Designing a minibinder for a Lokiarchaeota GP-PDE domain protein

Our target is a GP-PDE domain-containing protein from Candidatus Lokiarchaeota archaeon.

Target sequence: MKINNNILVIGHTGASSIAPENSLKSFQKAIELNVDFIEFDLRLSKDGEIVIVHDENTLDTTGHNGLVNEMTLRELKQLDNGGEKIPTLTELIKIAKGKIKLQPEIKVPGVTQDLVNILRKNVLIESSIVSCFEIVELLKIKEIEPTLSWGI

Starting binder: MESLAELVKRLMKKNGVDISKYGDFDVWIAIPLSEINDEELEEILDAVVEHFKKIGKSPEEIKEFKELVKKSKIDFIIIQIDSDGKVARVGFIN

Structure prediction before any mutation:
């Protein structure tokens, strides 16, 4: 993805001061405020679903002490994040596709291939930046989809 | 001497970007390389390397990062500004 030489504004976890971080409401607010990208965090549920949540433990956002990778999507969906549910990547794409550009951040191994496949299927490669603090995951991105923008 | 936060504020003003309409939520600001000089870029690279050292990246991993950056066309630096207006993180976008 290339934008001209303008400064870009990226809503970190959506519009987190207006709505709960990493929630569909937060992302909708960021879209309404016309940020250039929304940034969000990807983890895997126990049953392999890509979910949007920053921490490995749900405690700080929901009050429930549980590891994301030890809970199924169904269990995660029962949790309350300030009146919002933990979204899946698919749910986020449904509200964002065609409206705003995406910056998914990979928090765990095992997401990268599925993320690229989902971005391809939805024709979002050119409008996405994938970030990760793990260099090995960025190298996987370059191998799998050389045209996908990355961030660190 | 100008801090990264002061650089970001100056560039936002220069380009007519006003983040106050977003409230006080955390944002990433992506600054195109055309807006920064070589010294500013080196400072940002050093900050990323220092962060990698803090989180326990090996010298080999840091070398791989530097090689990835060198052979890639970097388009933007990114800077996370927290709700207090302070620089929380720095990084790059290819």
């Amino acid at each position: 993805m290339k934008i001209n030489n303008n400064i870009l504004v990226i809503g970190h976890t959506g519009a987190s001061s207006i709505a709960p971080e990493n929630s569909l409401k937060s992302f909708q607010k960021a879209i309404e405020l016309n940020v250039d990208f929304i940034e969000f965090d990807l983890r895997l549920s126990k049953d392999g679903e890509i979910v949007i949540v920053h921490d490995e433990n749900t405690l700080d956002t929901t009050g429930h002490n549980g590891l994301v990778n030890e809970m199924t999507l169904r269990e995660l969906k029962q949790l309350d994040n300030g009146g919002e549910k933990i979204p899946t990547l698919t749910e986020l794409i449904k509200i964002a596709k065609g409206k705003i550009k995406l910056q998914p951040e990979i928090k765990v191994p095992g997401v990268t291939q599925d993320l690229v496949n989902i971005l391809r299927k939805n024709v979002l490669i050119e409008s996405s930046i994938v970030s990760c603090f793990e260099i090995v995951e960025l190298l996987k991105i370059k191998e799998i989809e050389p045209t996908l923008s990355w961030g660190i | 001497m100008e801090s990264l936060a002061e650089l970001v504020k100056r560039l936002m003003k220069k380009n007519g970007v006003d983040i106050s309409k977003y409230g006080d939520f955390d944002v990433w600001i992506a600054i195109p390389l055309s807006e920064i000089n070589d010294e500013e870029l080196e400072e940002i690279l050093d900050a990323v390397v220092e962060h990698f050292k803090k989180i326990g990246k090996s010298p080999e991993e840091i070398k791989e990062f530097k090689e990835l950056v060198k052979k890639s066309k970097i388009d933007f630096i990114i800077i996370q500004i927290d709700s207090d207006g302070k620089v929380a993180r720095v990084g790059f976008i290819n």

Every structure here is computed, so every effect on binding is a prediction rather than a measurement.

1. We begin with L68F, in the binder's third helix, where leucine rests against target W150. The predicted binding call is no change. Phenylalanine also reaches target I135, L138 and L139, but covering more of this hydrophobic patch brings no evident benefit, so we keep leucine.

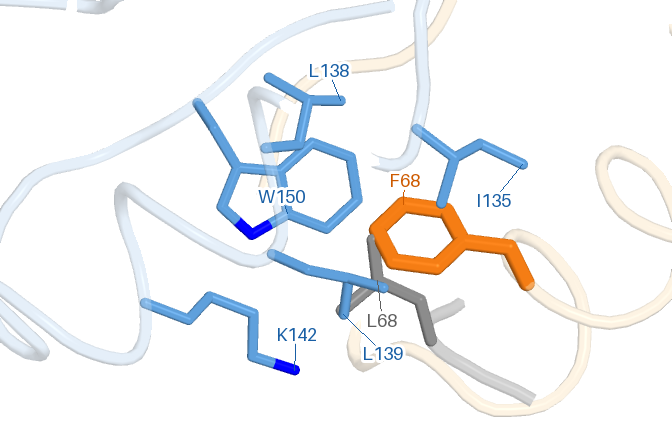
L68F near target I135, L138, L139 and W150, with the old side chain gray, the new one orange and target residues blue. Each close-up shows one of several predicted models, with close polar atoms joined by dashes; some don't hold up in repeat predictions, and the text doesn't count them.

2. Next come V17W and G91V. Loop residue V17 touches target I7, while G91, in the third strand, grazes target I152. Honestly, this design looks like a step backward in predicted binding. V91 meets target G151 and I152, but W17 finds no new partner, and binder N15, Y22 and F25 lose contacts. The extra bulk may displace these neighbors.

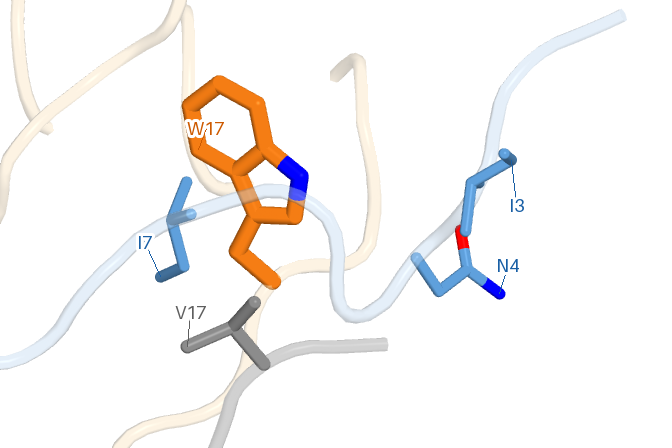
V17W near target I3, N4 and I7, with the old binder laid onto the new pose.

3. Now take F25H with I29L. Loop residue F25 lies against target A15, S16, S17, L33 and V35; I29, in the first strand, skims target I7 through V9. The predicted outcome is a gain of affinity, and this becomes the parent. L29 settles against target I7, perhaps a better hydrophobic fit, while H25 only brushes target H12. With so much contact surrendered, the gain is hard to explain or assign.

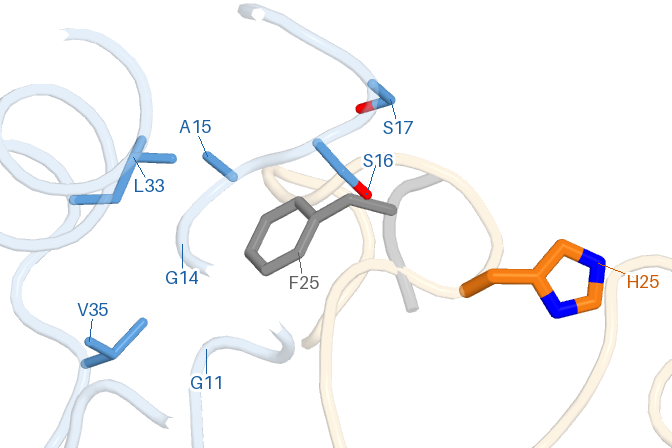
F25H near target A15, S16, S17, L33 and V35.

4. Consider F76L and N94R. F76, in the second strand, contacts target L8, and terminal N94 lies against target W150, hydrogen-bonding to it. If we introduce both, the prediction is far looser binding. L76 switches to target I3. R94 keeps the backbone pairing with W150 but loses the additional hydrogen bond, possibly because arginine is too long. Either change could be responsible.

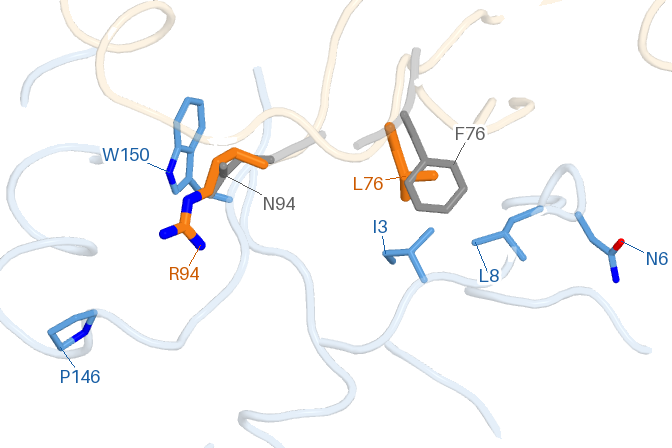
N94R and F76L near target I3, L8 and W150.

5. Here we pair N15Y with W28F. N15, in the first helix, touches target I7. W28, in the first strand, pairs its backbone with target I10 and contacts I10, H12 and E39. This binder is predicted to stick about as well as the parent. F28 preserves those interactions. Y15 adds target N6 and a hydrogen bond to the target N5 backbone, perhaps offset by binder V17 leaving I7.

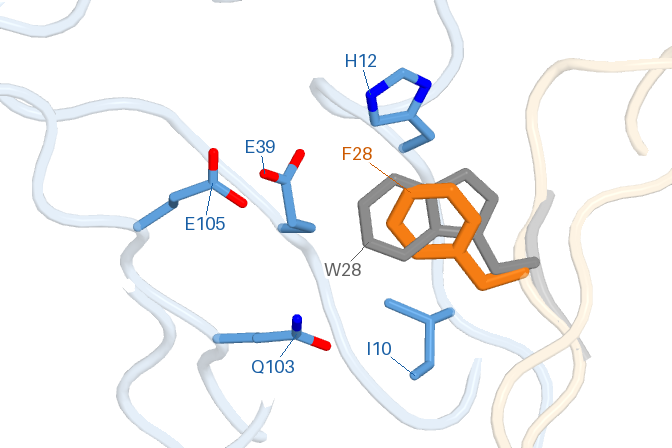
W28F near target I10, H12 and E39.

6. Let's look at D26L. This loop aspartate pairs its backbone with target H12, touches A15, and hydrogen-bonds to S16 and S17. The predicted call is sharply reduced binding. Leucine merely grazes H12 and S16, and all those hydrogen bonds disappear. A purely hydrophobic side chain probably suits this polar loop poorly.

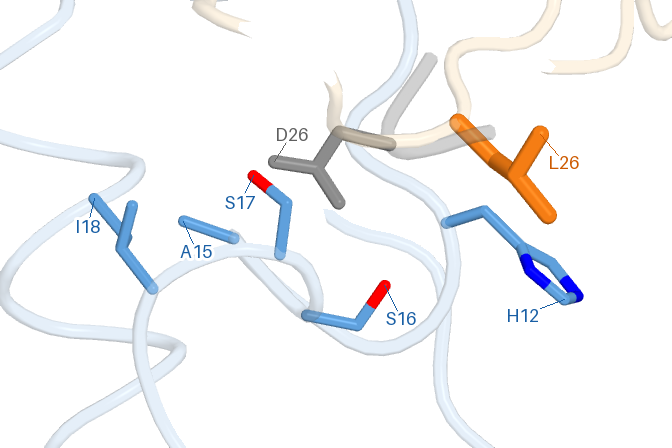
D26L near target H12, A15, S16 and S17.

7. E64Q removes a charge from the third helix, where glutamate leans on target I135 and L139. The computed call is no change in binding. Glutamine retains only a light touch on I135, suggesting that neither the charge nor these contacts matter much.

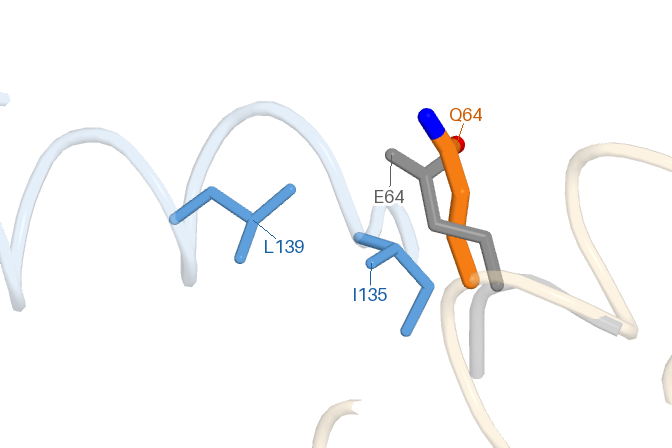
E64Q near target I135 and L139.

8. We now try W28F alone, replacing the tryptophan beside target I10, H12 and E39. Honestly, the prediction looks like a wash. Phenylalanine keeps these neighbors and the backbone pairing, so a smaller aromatic ring seems sufficient.

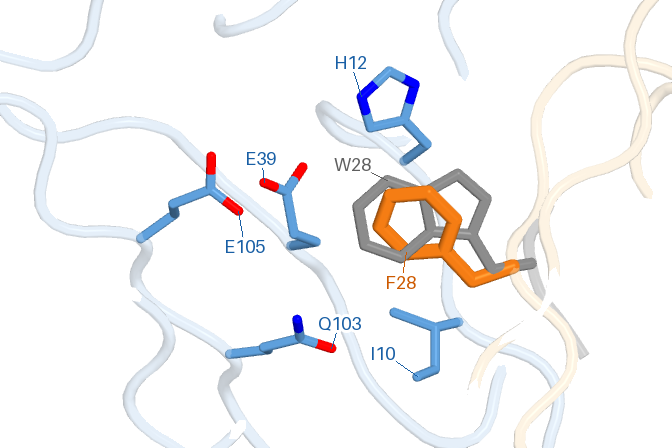
W28F beside target I10, H12 and E39.

9. This design combines D26R and I78K. D26 bonds to target H12, S16 and S17; I78, in the second strand, skims target I10, Q103 and I152. We get a predicted gain of affinity, and both changes enter the parent. R26 loses the serine bonds, so those are evidently dispensable here, but unlike leucine it keeps the H12 backbone pairing. K78 hydrogen-bonds to the backbone of I152, the target's last residue, which binder F92 now also contacts more closely. That anchoring may help, though neither change is isolated.

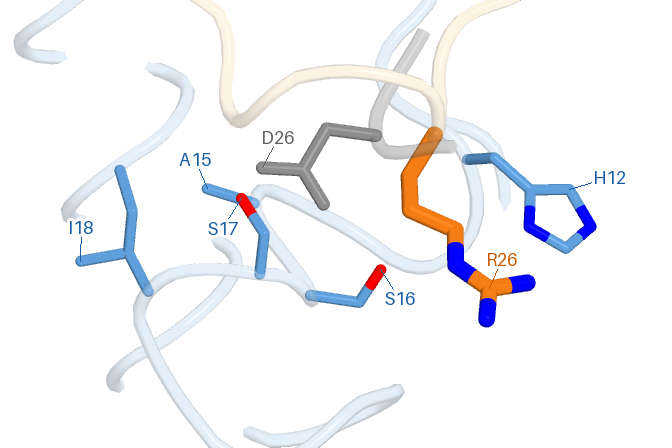
D26R near target H12, A15, S16 and S17.

10. Next are Y22P and L29Y. Loop residue Y22 covers target V9, L33 and V35, and L29 meets target I7. With both introduced, we expect much looser binding. Y29 contacts I7 and V9, but P22 has no lasting partner. Uncovering that hydrophobic patch is a plausible cause, although tyrosine's bulk at 29 may contribute.

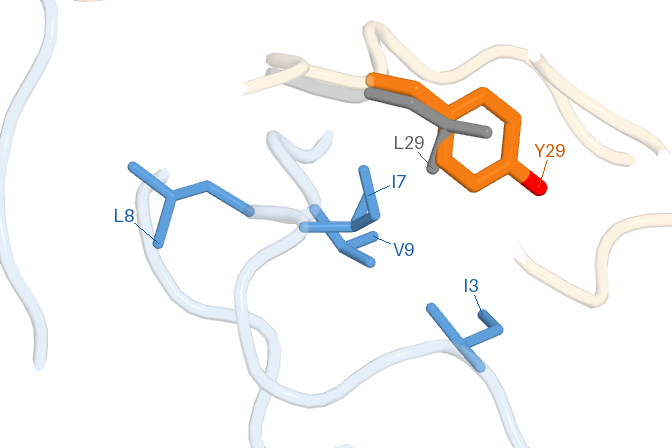
L29Y near target I7, L8 and V9.

11. Now we combine L29E, at the leucine against target I7, with E64Q, at the glutamate against target I135 and L139. This binder is predicted to stick far worse than the parent. Both new side chains make only glancing contact, and binder Y22, H51 and F52 lose hydrophobic partners. E64Q was neutral on an earlier parent, so suspicion falls on placing a charge beside I7.

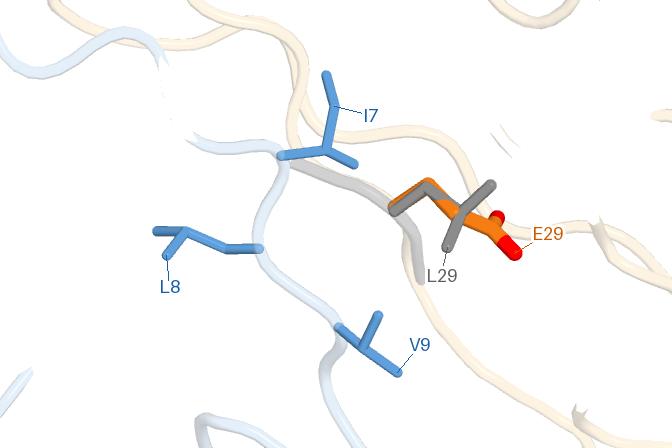
L29E near target I7, L8 and V9.

12. We revisit W28F on the current parent, where tryptophan contacts target I10 and H12. The predicted call is no real effect on binding. Both contacts and the backbone pairing survive, and binder K78 now touches I10. The rings again seem interchangeable.

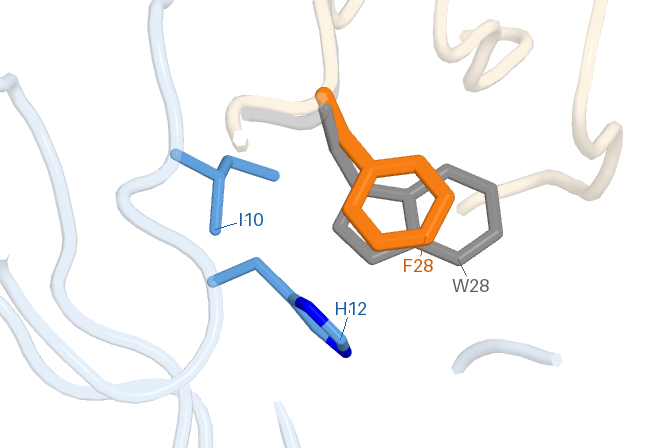
W28F beside target I10 and H12.

13. V48Q alters the second helix, where valine rests against target I152. The binding call is a predicted gain, giving us a new parent. Glutamine hydrogen-bonds to the I152 backbone, which valine's side chain cannot do, and satisfying this polar chain end probably helps. Elsewhere, binder L29 gains target V9 and binder Q80 bonds to target H12, while R26 loses its H12 pairing.

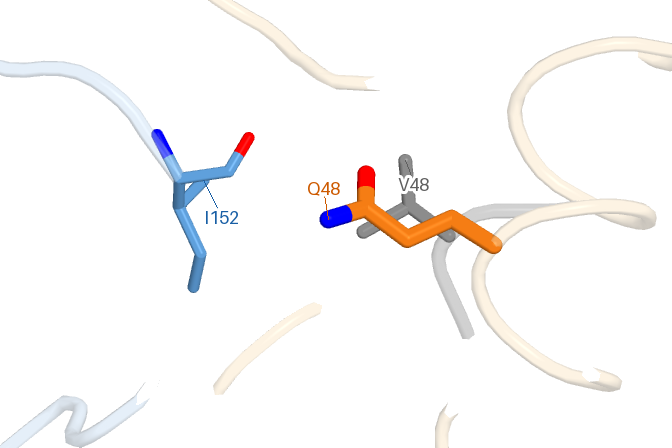
V48Q beside target I152.

14. Take H25I with I93E. In this parent, H25 contacts target A15 and S16 and bonds through its backbone to S17; I93, in the third strand, meets target I129. Honestly, the modeled binding looks like a step backward. The pose shifts: I25 contacts target A15, I18 and L33, E93 only skims target K107 and F133, and binder Q48 loses its hydrogen bond. Charging a hydrophobic contact may be the trouble, but we cannot separate the changes.

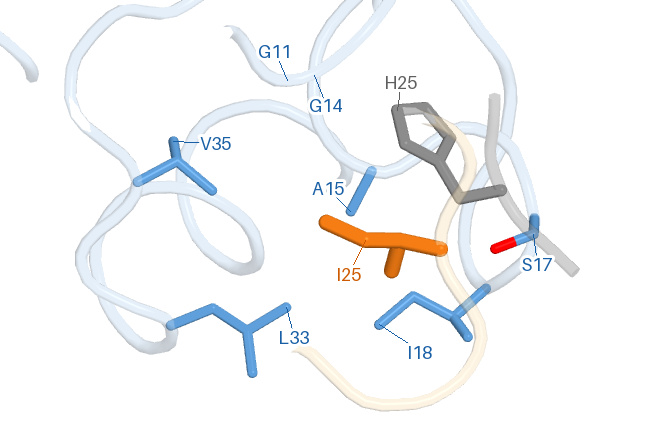
H25I near target A15, S17, I18 and L33.

15. We return to N15Y and W28F, with N15 against target I7 and W28 against target I10, H12 and E39. The predicted outcome is essentially unchanged affinity. Y15 adds target N6, F28 loses E39, and binder I31 and P32 leave I7. These exchanges may simply cancel.

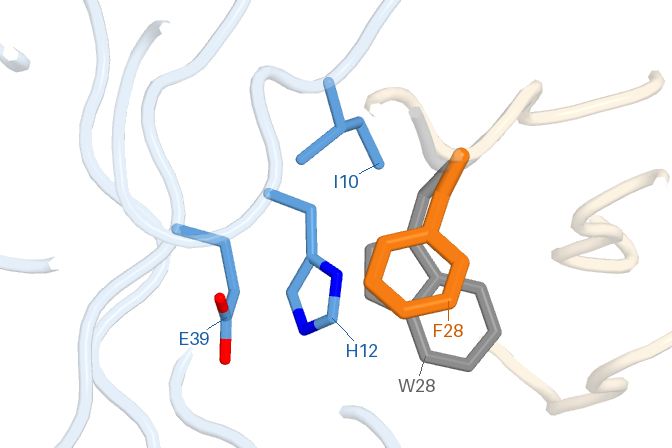
W28F near target I10, H12 and E39.

16. L68M replaces the leucine against target W150. If we introduce it, we expect steady binding. Methionine also reaches target I135 and L138, yet, as with phenylalanine, wider coverage earns nothing. This position appears to tolerate several hydrophobic shapes.

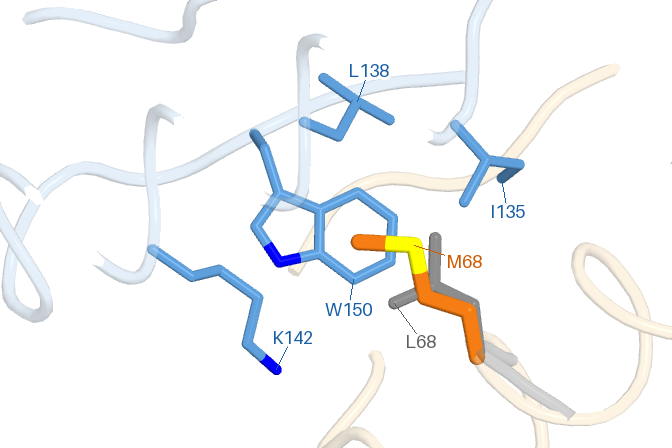
L68M near target I135, L138 and W150.

17. Consider N15I and W28R, again at the residues facing target I7 and target I10, H12 and E39, respectively. This binder is predicted to stick worse than the parent. I15 keeps I7. R28 keeps the backbone pairing and hydrogen-bonds to H12, but leaves E39, while binder Q48 and Q80 lose their hydrogen bonds. Position 28 may prefer an aromatic ring, though N15I could share the blame.

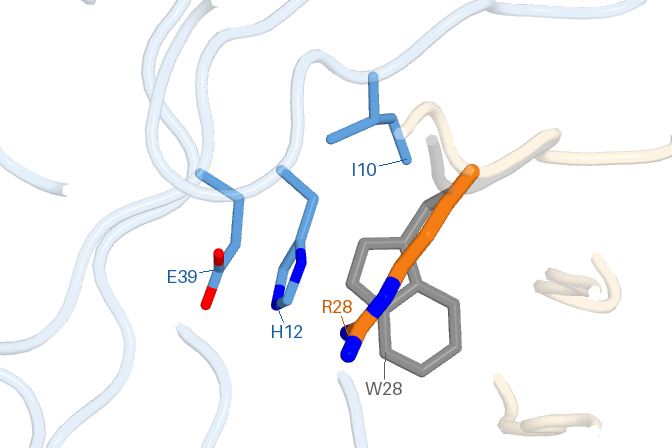
W28R near target I10, H12 and E39.

18. Here we make D75E and F76L in the second strand. D75 has no consistent partner, and F76 contacts target M1 and L8. The predicted call is little effect on binding. L76 moves to target I3, which E75 just brushes. Tolerating F76L here points toward N94R as the problem in design 4, although the parents differ.

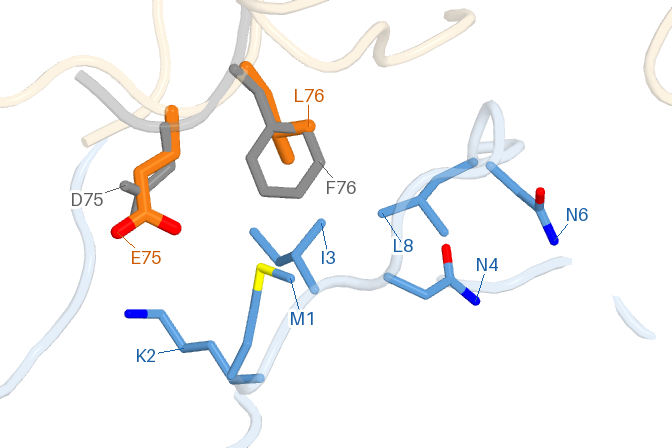
F76L and D75E near target M1, I3 and L8.

The best design overall is number 13, carrying F25H, D26R, I29L, V48Q and I78K. It has a confidently modeled interface and is predicted to bind far better than the starting binder.

Final binder: MESLAELVKRLMKKNGVDISKYGDHRVWLAIPLSEINDEELEEILDAQVEHFKKIGKSPEEIKEFKELVKKSKIDFIKIQIDSDGKVARVGFIN

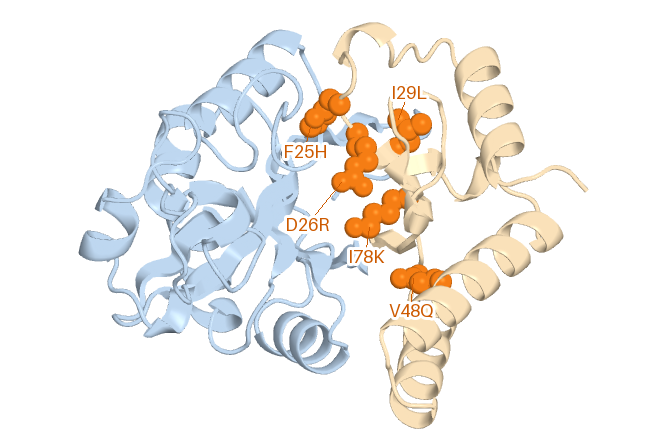
The whole final complex, with the target pale blue, the binder pale orange and side chains that differ from the start as orange spheres.

So what does this target want? The predictions favor backbone pairing along two target strands: binder W28 and A30 with target I10 and L8, and binder F92 and N94 with target I152 and W150. Around these, they favor hydrophobic cover, with leucine at 29 against target I7 and V9, tyrosine at 22 over V9, L33 and V35, and isoleucine at 93 against I129. Either tryptophan or phenylalanine serves at 28, and several hydrophobic residues serve at 68.

Polar side chains are favored near the backbone of target I152: most clearly glutamine at 48, and possibly lysine at 78. That end could look different if the natural target chain continues. Position 26 seems to prefer a polar residue too, and asparagine is the safer choice at 94.

The predictions argue against leucine at 26 and, less certainly because the changes came in pairs, against acids at 29 or 93, arginine at 28 or 94, proline at 22, and added bulk at 17 and 91.